# Case Study: A Helical Minibinder on an Acyl Carrier Protein

The target was an acyl carrier protein from Pseudomonadota, one of a family of small helical proteins that carry growing acyl chains on an arm attached to a conserved serine.

Target sequence: MEQVIDKALSDEAIVALLKRAYQFAKPEQADAAGRLTLDSTVESLGIDSLAALEMSGFVEEELDLHFQDDELVAIRSMRDLATLMRKHLDRRH

The binder was a 90-residue bundle of four helices.

Starting design: SDEEAFFILFNVLAAYRRAKREKGVEPLLERIKERVIEKIRESDVSGEDKELYIRIVEDLFSLARDLLEEGLSFREAARLLKERFYEWLQ

The two are predicted to dock like this:
């Protein structure tokens, strides 16, 4: 992990990361991972509590972030997660 | 049933994730393990199933502790813990 780039992730970079996180949590769902967008909901992707934990842990490690549990409970879509990711990255400056 | 087993997996992964972020790792894992065992004992599954599930809890939390001491990332530990979990379910 580099300390260099932690500020301005594009929507495309976020989606690419979330596809990898989803694939980590649900390795058998490659077609669904390929179709993932920021408008995809937790429900439509079939993300149960275990998958949500795995995805959040993946993202935390990739970006060196620490999400609070109450922040994760509020996530209903990939856009919500992207917003949370940006919130934490903005704090770092 | 498998519901209790997935409850175990969820809690060991959640404990590992928290332990990577916090100091005082050993007391945290032990507290969560004890809580999971308590929930299994309170459940209405058979005594035979309770014994099995408690063995799964002991095994997974023991492995989690070892992996944490070795410094494994959450992604690596989650994969190994899930593999052990599914071995129990075969």
């Amino acid at each position: 992990m580099e300390q260099v780039i932690d500020k301005a992730l594009s929507d495309e970079a976020i989606v690419a990361l979330l596809k990898r996180a989803y694939q980590f949590a649900k390795p058998e769902q490659a077609d669904a991972a390929g179709r993932l967008t920021l408008d995809s909901t937790v429900e439509s992707l079939g993300i149960d509590s275990l998958a949500a934990l795995e995805m959040s842990g993946f993202v935390e490690e990739e970006l060196d972030l620490h999400f609070q549990d109450d922040e994760l409970v509020a996530i209903r879509s990939m856009r919500d997660l992207a917003t949370l990711m940006r919130k934490h990255l903005d704090r770092r400056h | 049933s498998d519901e209790e087993a997935f409850f175990i997996l969820f809690n060991v992964l959640a404990a590992y994730r928290r332990a990577k972020r916090e100091k005082g790792v050993e007391p945290l894992l032990e507290r969560i393990k004890e809580r999971v065992i308590e929930k299994i004992r309170e459940s209405d599954v058979s005594g035979e199933d309770k014994e099995l599930y408690i063995r799964i809890v002991e095994d997974l939390f023991s492995l989690a502790r070892d992996l944490l001491e070795e410094g494994l990332s959450f992604r690596e530990a989650a994969r190994l813990l899930k593999e052990r979990f599914y071995e129990w379910l075969q």

It sat on the target through helices 1 and 4. From helix 1, binder Leu9 and Phe10 packed on target Leu50, with Phe10 also reaching Ser49 and Leu53, while Leu13 lay against Glu54. Further along, Arg17 formed salt bridges with Glu60 and Asp69, and Arg21 packed on His66; both arginine side chains hydrogen-bonded to the backbone of Phe67. From helix 4, Phe74 packed on Glu54, Gly57 and Glu61, and Arg75 covered Phe24 and Phe58, paired with Glu61 and Glu62, and lay near the like-charged Arg20. Lys82 formed a salt bridge with Glu54.

Structures and outcomes here are all computed, not measured, and experiments might tell a different story. Each variant was built on the baseline, the best design so far, and replaced it only if the model ranked it better.

1. In the Arg17Ala/Arg21Gln variant, predicted recognition of the target was far poorer than in the baseline. Arg17 had held target Glu60 and Asp69 through its charge; Ala17 made no lasting contact. Gln21 still packed on His66 and hydrogen-bonded to it and to Glu60, but the bond to the Phe67 backbone was gone. A likely reason is the loss of positive charge opposite acidic residues.

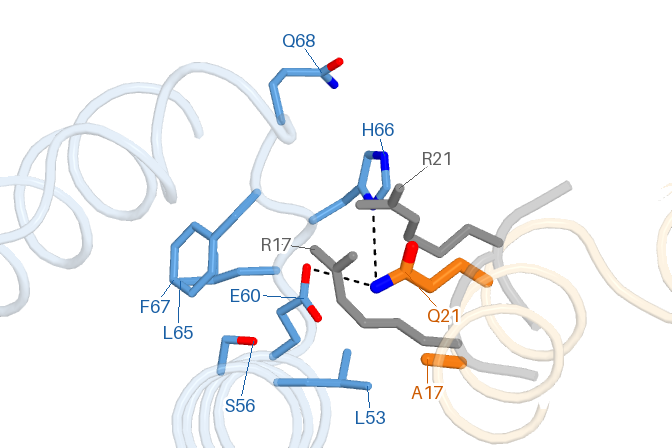
Close-up of Arg17Ala/Arg21Gln near target Glu60, His66 and Phe67, with the old side chains gray, the new ones orange and the target's residues blue. The close-ups each come from a single predicted structure, whose polar contacts are dashed; only those that persist from model to model count as bonds in the text.

2. What happened to predicted binding with Arg17Lys/Arg21Leu/Phe74Tyr/Arg75Trp was that it went down sharply. These changes touched both arginines of helix 1 and the Phe74–Arg75 pair of helix 4, which had lain over target Phe24, Phe58 and Glu61. The model could not place the variant reliably, so its new contacts cannot be read. With four changes made together, the cause stays open.

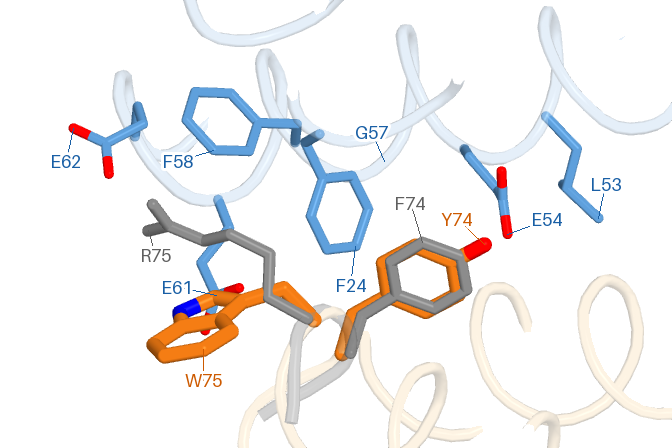
Close-up of Phe74Tyr and Arg75Trp with target Phe24, Glu54, Phe58 and Glu61.

3. Relative to the baseline, Ala14Ile/Ser73His made the binder a much poorer predicted binder of the target. Both positions had been at the edge of contact: Ala14, in helix 1, came just within reach of target Leu53, and Ser73, in the loop before helix 4, just within reach of Glu61. No dependable placement emerged for the variant. Perhaps the larger side chains did not fit where small ones had sat, though the model does not show which one mattered.

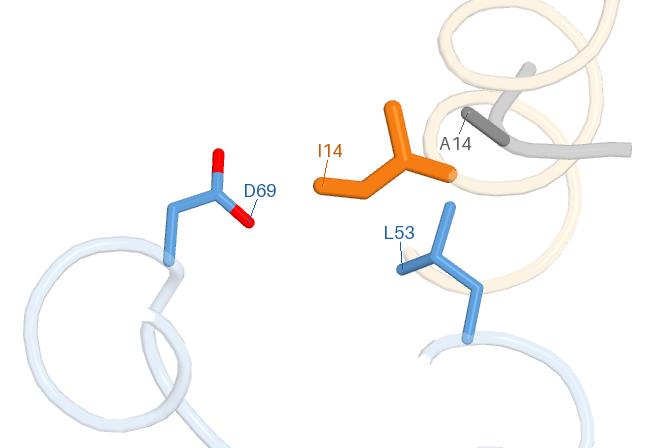
Close-up of Ala14Ile with target Leu53 and Asp69.

4. Per the model, Arg17Pro/Arg21Ser/Phe74Tyr/Arg75Ala probably impaired recognition of the target severely. Pro17 and Ser21 held no steady contact, so the links to target Glu60, His66, Phe67 and Asp69 vanished. Helix 4 fared better: Tyr74 still packed on Glu54 and Gly57 and kept its backbone hydrogen bond to Glu61, while Ala75 still touched Phe24 and Phe58 but lost its salt bridges. The emptied end of helix 1 may explain much of the drop, since neither new residue there carries a positive charge.

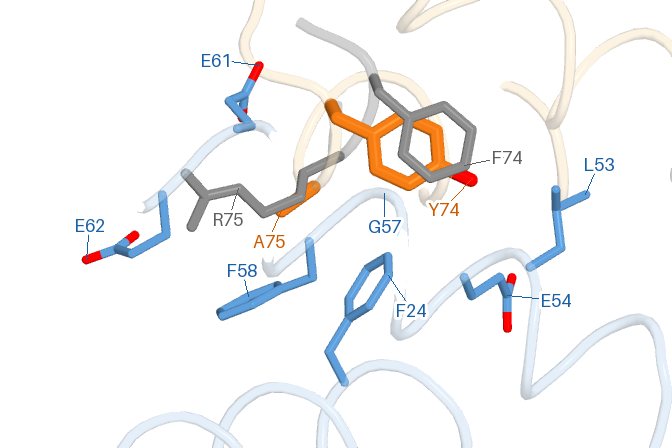
Close-up of Phe74Tyr and Arg75Ala with target Phe24, Glu54, Gly57, Phe58 and Glu61.

5. The likely effect of Phe74Asp/Lys82Phe was that binding got much weaker. In the baseline, Phe74 packed among target Glu54, Gly57 and Glu61, and Lys82 paired with Glu54. The variant had no pose worth trusting. One plausible reason is charge: Asp74 put an acid near two glutamates, while Phe82 removed the base that had answered one of them.

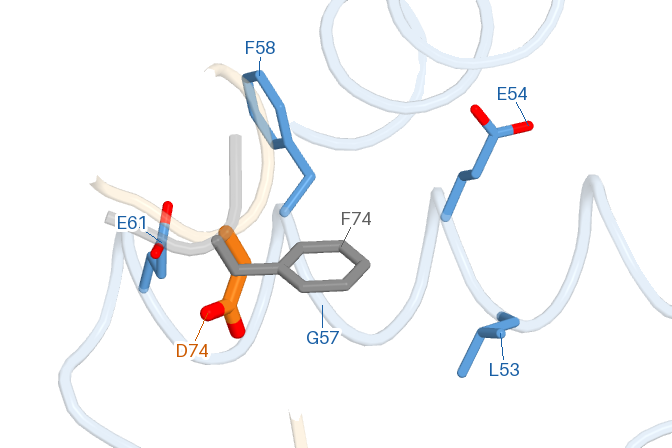
Close-up of Phe74Asp, the variant laid onto the earlier design's pose, with target Glu54, Gly57 and Glu61.

6. Note on Arg21Lys/Lys82Tyr: predicted binding went down by a wide margin. Lys21 formed a salt bridge with target Glu60 but gave up His66 and the Phe67 backbone. Tyr82 left Glu54 for Leu50 and hydrogen bonds to the backbone of Ser49 and Leu50. The whole binder shifted, bringing Phe6 onto Asp48 and Ser49 while Phe74 lost its hold on Glu54, Gly57 and Glu61. Losing the positive charge at position 82 may have helped to unseat helix 4.

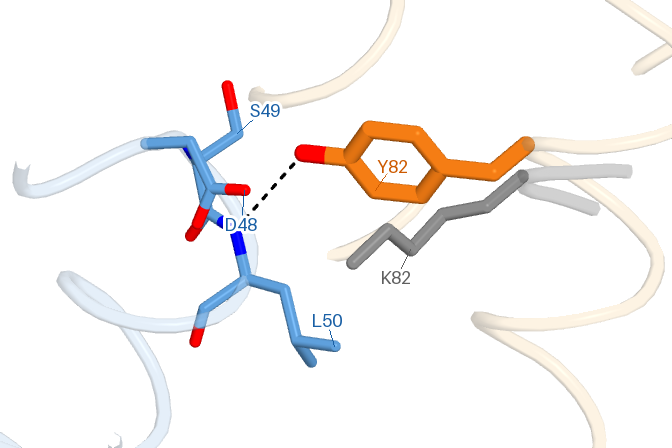
Close-up of Lys82Tyr, the old binder laid onto the new pose, with target Asp48, Ser49 and Leu50.

7. In the Phe10Leu/Ala14Leu variant, predicted recognition of the target was far poorer than in the baseline. Yet Leu10 packed on the same target residues as Phe10 had, namely Ser49, Leu50 and Leu53, and Leu14 settled more firmly on Leu53 than Ala14 had. The listed contacts therefore do not explain the drop. The loss of an aromatic ring at position 10 is one possibility.

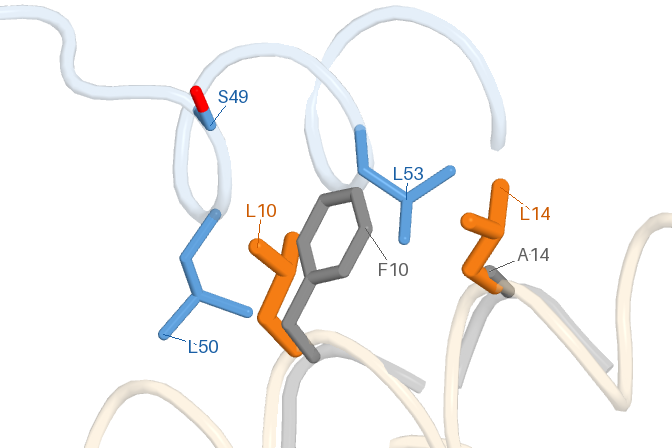
Close-up of Phe10Leu and Ala14Leu with target Ser49, Leu50 and Leu53.

8. What happened to predicted binding with Arg21Asn/Ser73Arg/Phe74Asn/Arg75Tyr was that it fell steeply. The changes replaced the baseline's contacts with target His66 and Phe67 on one side, and with Phe24, Glu54, Gly57, Phe58 and Glu61 on the other. The model gave no firm position for any of the new side chains. Asn74, small and polar where a broad aromatic ring had packed, is a reasonable suspect but was not tested alone.

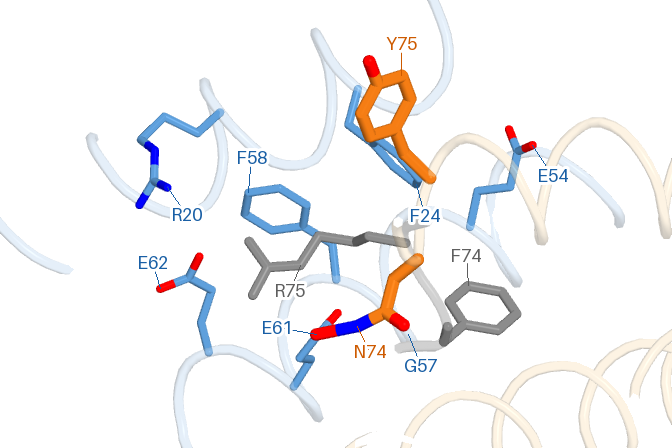
Close-up of Phe74Asn and Arg75Tyr with target Phe24, Glu54, Phe58, Glu61 and Glu62.

9. Relative to the baseline, Phe10Tyr/Arg75Val made the binder a better predicted binder of the target. Tyr10 kept its packing on target Ser49 and Leu53 but let go of Leu50. Val75 gave up the salt bridges to Glu61 and Glu62, yet still covered Phe24, Phe58 and Glu61 and kept its backbone hydrogen bond to Glu61. Nearby, Ser73 gained a hydrogen bond to Glu61, and Ala78 and Arg79 packed on Phe24. Val75 may suit this greasy patch because it is nonpolar and no longer sets a positive charge near Arg20. Both changes were carried forward in the new baseline.

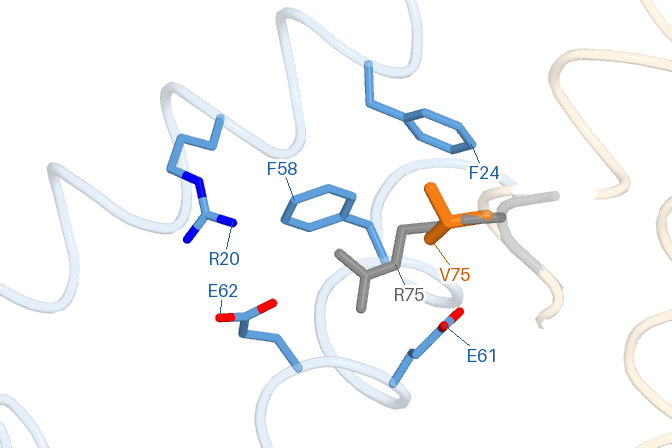
Close-up of Arg75Val with target Arg20, Phe24, Phe58, Glu61 and Glu62.

10. Per the model, Ile8Val/Lys23Arg/Phe74Trp/Val75Lys probably impaired recognition of the target. Positions 8 and 23 touched nothing steadily before or after. Trp74 kept the contacts of Phe74 and added target Phe24 and Leu53; Lys75 kept those of Val75 and added a salt bridge with Glu62, but again brought a positive charge near Arg20. Arg79 lost Phe24. On paper the interface had grown, so its contacts do not account for the decline.

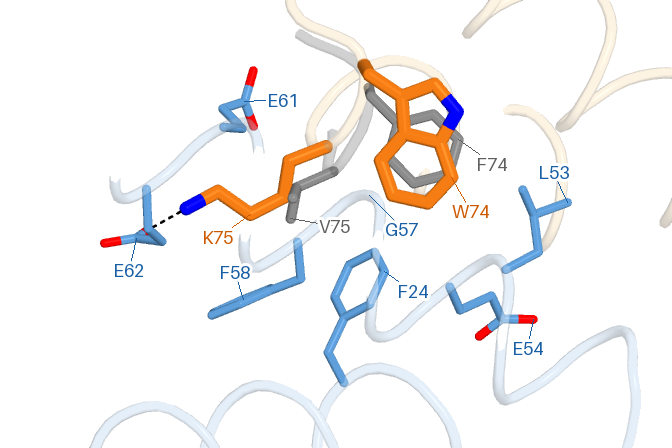
Close-up of Phe74Trp and Val75Lys with target Phe24, Leu53, Glu54, Phe58 and Glu62.

11. The likely effect of Tyr10Ile/Arg21Glu/Ser73Asn/Val75Arg was that binding got much weaker. Ile10 packed on target Leu50 but left Ser49 and Leu53. Glu21 stayed on His66 and lost the Phe67 backbone, and Asn73 packed on Glu61 in place of a hydrogen bond. Arg75 regained its salt bridges with Glu61 and Glu62, while Ala78 and Arg79 came off Phe24. The missing aromatic ring at position 10 may have contributed, but the four changes cannot be separated.

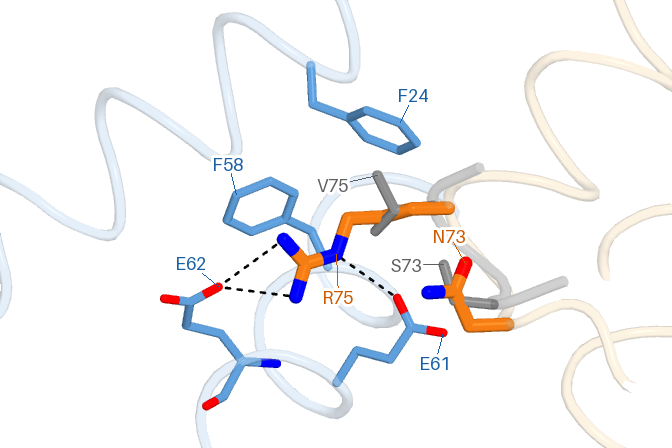
Close-up of Ser73Asn and Val75Arg with target Phe24, Phe58, Glu61 and Glu62.

12. Note on Glu4Val/Leu13Glu/Arg17Lys/Arg21His: predicted binding went up. Val4, like Glu4, had no steady contact. Glu13 still packed on target Glu54 despite the like charge. Lys17 kept the salt bridge with Glu60, lost Asp69 and the Phe67 backbone, and packed on Leu53 and Gly57. His21 stayed on His66 without the bond to Phe67, and Ala78 left Phe24. Lys17 may have helped by joining a positive charge to a long, partly greasy chain that lay over Leu53. All four changes joined Tyr10 and Val75 in the new baseline.

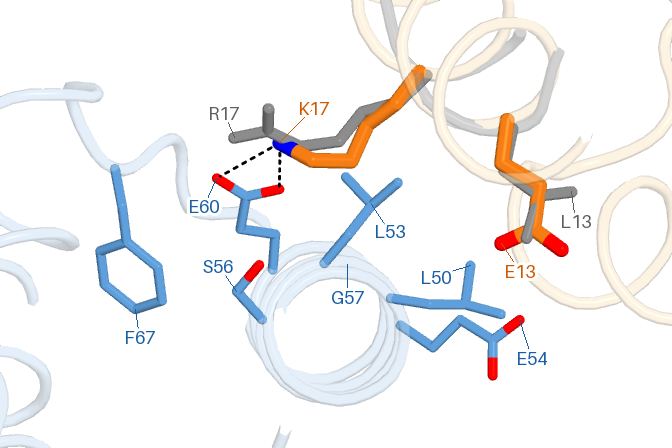
Close-up of Leu13Glu and Arg17Lys with target Leu53, Glu54, Gly57 and Glu60.

13. In the Leu9Phe/Glu13Phe/Ala14Met/His21Tyr variant, predicted recognition of the target was poorer than in the baseline. Phe9 still packed on target Leu50, Phe13 spread over Leu50, Leu53 and Glu54, and Tyr21 remained on His66. Lys17 gained a hydrogen bond to Ser56. Only Met14 lost ground, its touch on Leu53 becoming marginal. These contacts give no clear reason for the fall.

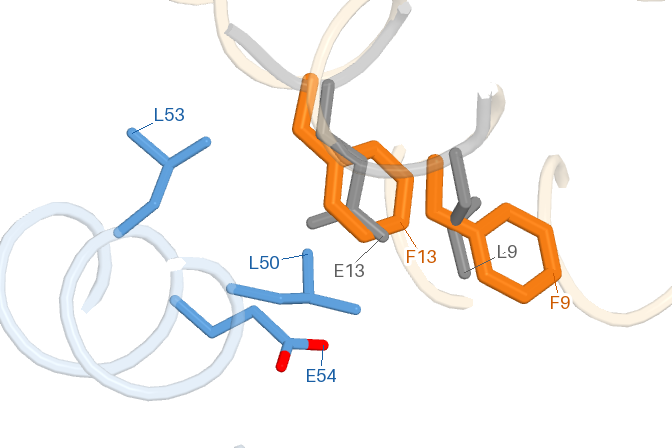
Close-up of Leu9Phe and Glu13Phe with target Leu50, Leu53 and Glu54.

14. What happened to predicted binding with Phe6Tyr/Glu13Gln/Phe74Asp/Lys82Phe was that it dropped heavily. Phe6 had only grazed target Leu50, whereas Phe74 and Lys82 had anchored helix 4 around Glu54, Gly57 and Glu61. The model reached no settled arrangement. As in the earlier variant with Asp74 and Phe82, an acid gained and a base lost beside glutamates offer a likely, though unisolated, reason.

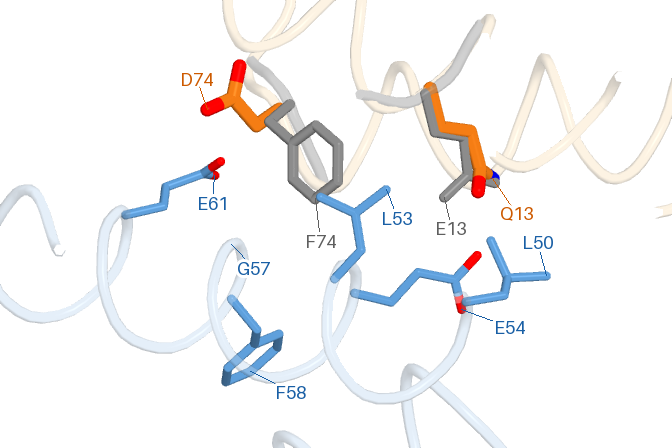
Close-up of Glu13Gln and Phe74Asp, the variant laid onto the earlier design's pose, with target Leu53, Glu54, Gly57 and Glu61.

15. Relative to the baseline, Phe6Asp/Glu13Leu/Ile56Met/Lys82Arg made the binder a roughly equivalent predicted binder of the target. Asp6 lost the slight touch on target Leu50, and position 56, in helix 3, had no steady contact either way. Leu13 packed on Glu54 as Glu13 had. Arg82 kept the packing and salt bridge with Glu54 and added a hydrogen bond to the Phe24 backbone. Keeping a positive charge at position 82 probably helped to preserve binding. The baseline stood.

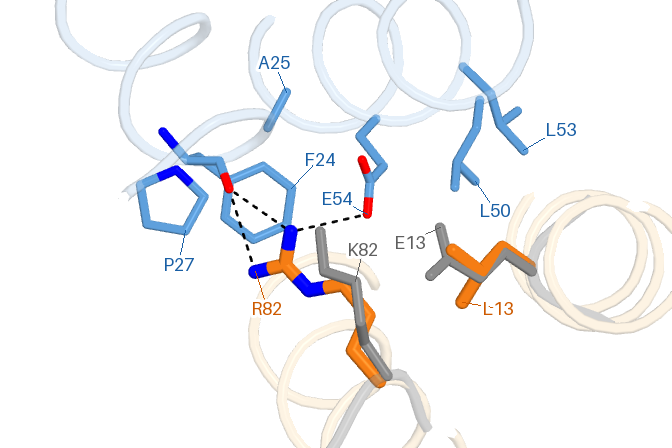
Close-up of Glu13Leu and Lys82Arg with target Phe24, Leu53 and Glu54.

16. Per the model, Val75Glu/Lys82Arg probably impaired recognition of the target severely. Val75 had packed on target Phe24, Phe58 and Glu61; no credible pose showed what Glu75 did instead. Arg82 had been tolerated in the preceding variant, so suspicion falls on Glu75, an acid placed near Glu61 and Glu62.

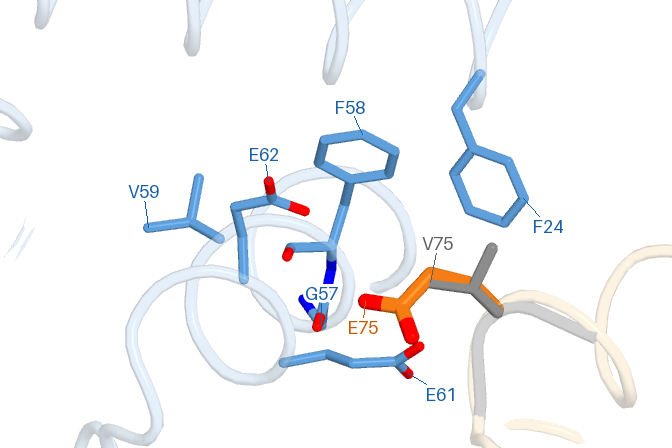
Close-up of Val75Glu, the variant laid onto the earlier design's pose, with target Phe24, Phe58, Glu61 and Glu62.

17. The likely effect of Glu13Leu/Lys82Arg was that binding got neither clearly stronger nor clearly weaker. Leu13 again packed on target Glu54. Arg82 held its salt bridge with Glu54, hydrogen-bonded to the Phe24 backbone and packed on Phe24. Tyr10 regained Leu50, and His21 hydrogen-bonded to His66. The added contacts brought no predicted gain, perhaps because the key charge at position 82 was already present in Lys82. The baseline was kept.

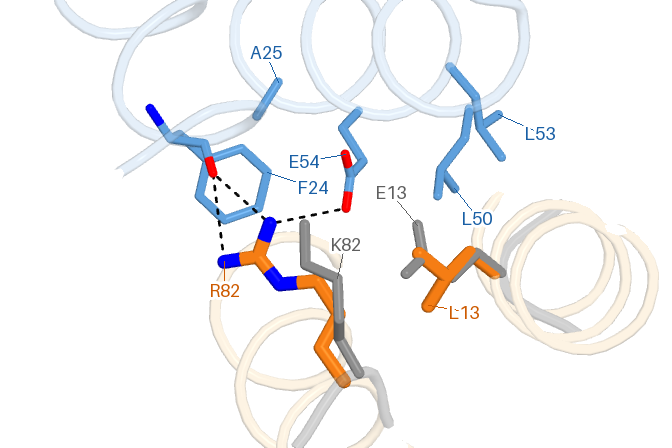
Close-up of Glu13Leu and Lys82Arg with target Phe24, Leu53 and Glu54.

The best design overall was therefore the Glu4Val/Leu13Glu/Arg17Lys/Arg21His variant, which also carried Phe10Tyr and Arg75Val. It was predicted to bind better than the starting design, with a confidently modelled interface.

Final design: SDEVAFFILYNVEAAYKRAKHEKGVEPLLERIKERVIEKIRESDVSGEDKELYIRIVEDLFSLARDLLEEGLSFVEAARLLKERFYEWLQ

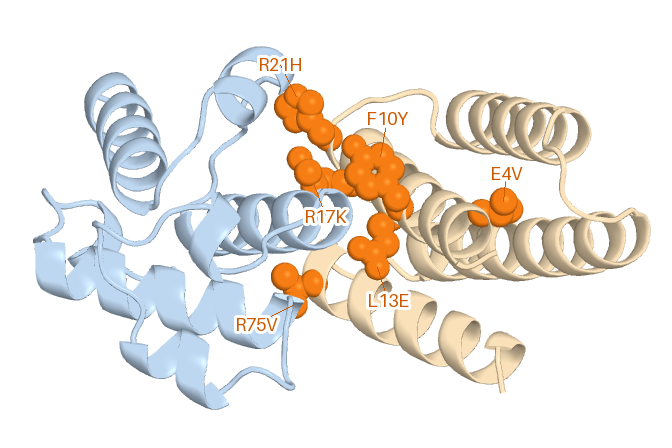
The whole final complex, with the target pale blue, the binder pale orange and the side chains that differ from the start shown as orange spheres.

What this target wants, as far as the predictions go, is a binder that combines greasy packing with well-placed positive charge. On helix 1, they favor Leu9 on target Leu50 and an aromatic residue at position 10, near Ser49 and Leu53; the variants with Leu or Ile there fell far behind, though always alongside other changes. Position 14 seems best left as small Ala, since Ile, Leu and Met all appeared in losing variants. Position 13 is more forgiving, as Glu and Leu performed about equally.

Position 17 favors a long, positively charged side chain facing Glu60. Lys served well in the final design, although it also appeared in a failed combination, so charge alone is not enough. At position 21, His beside His66 belongs to the best design, but its own contribution was never isolated.

On helix 4, Phe74 looks hard to replace: Tyr, Trp, Asn and Asp all came in losing variants, with Asp the least suited by charge. Position 75 favors compact, nonpolar Val over Phe24 and Phe58, and an acid there is best avoided. Position 82 calls for a base, Lys or Arg, to pair with Glu54; the variants that put Phe or Tyr there lost badly. The broader caution is that extra contacts did not reliably bring better predicted binding, so a fuller interface should not be taken as a stronger one.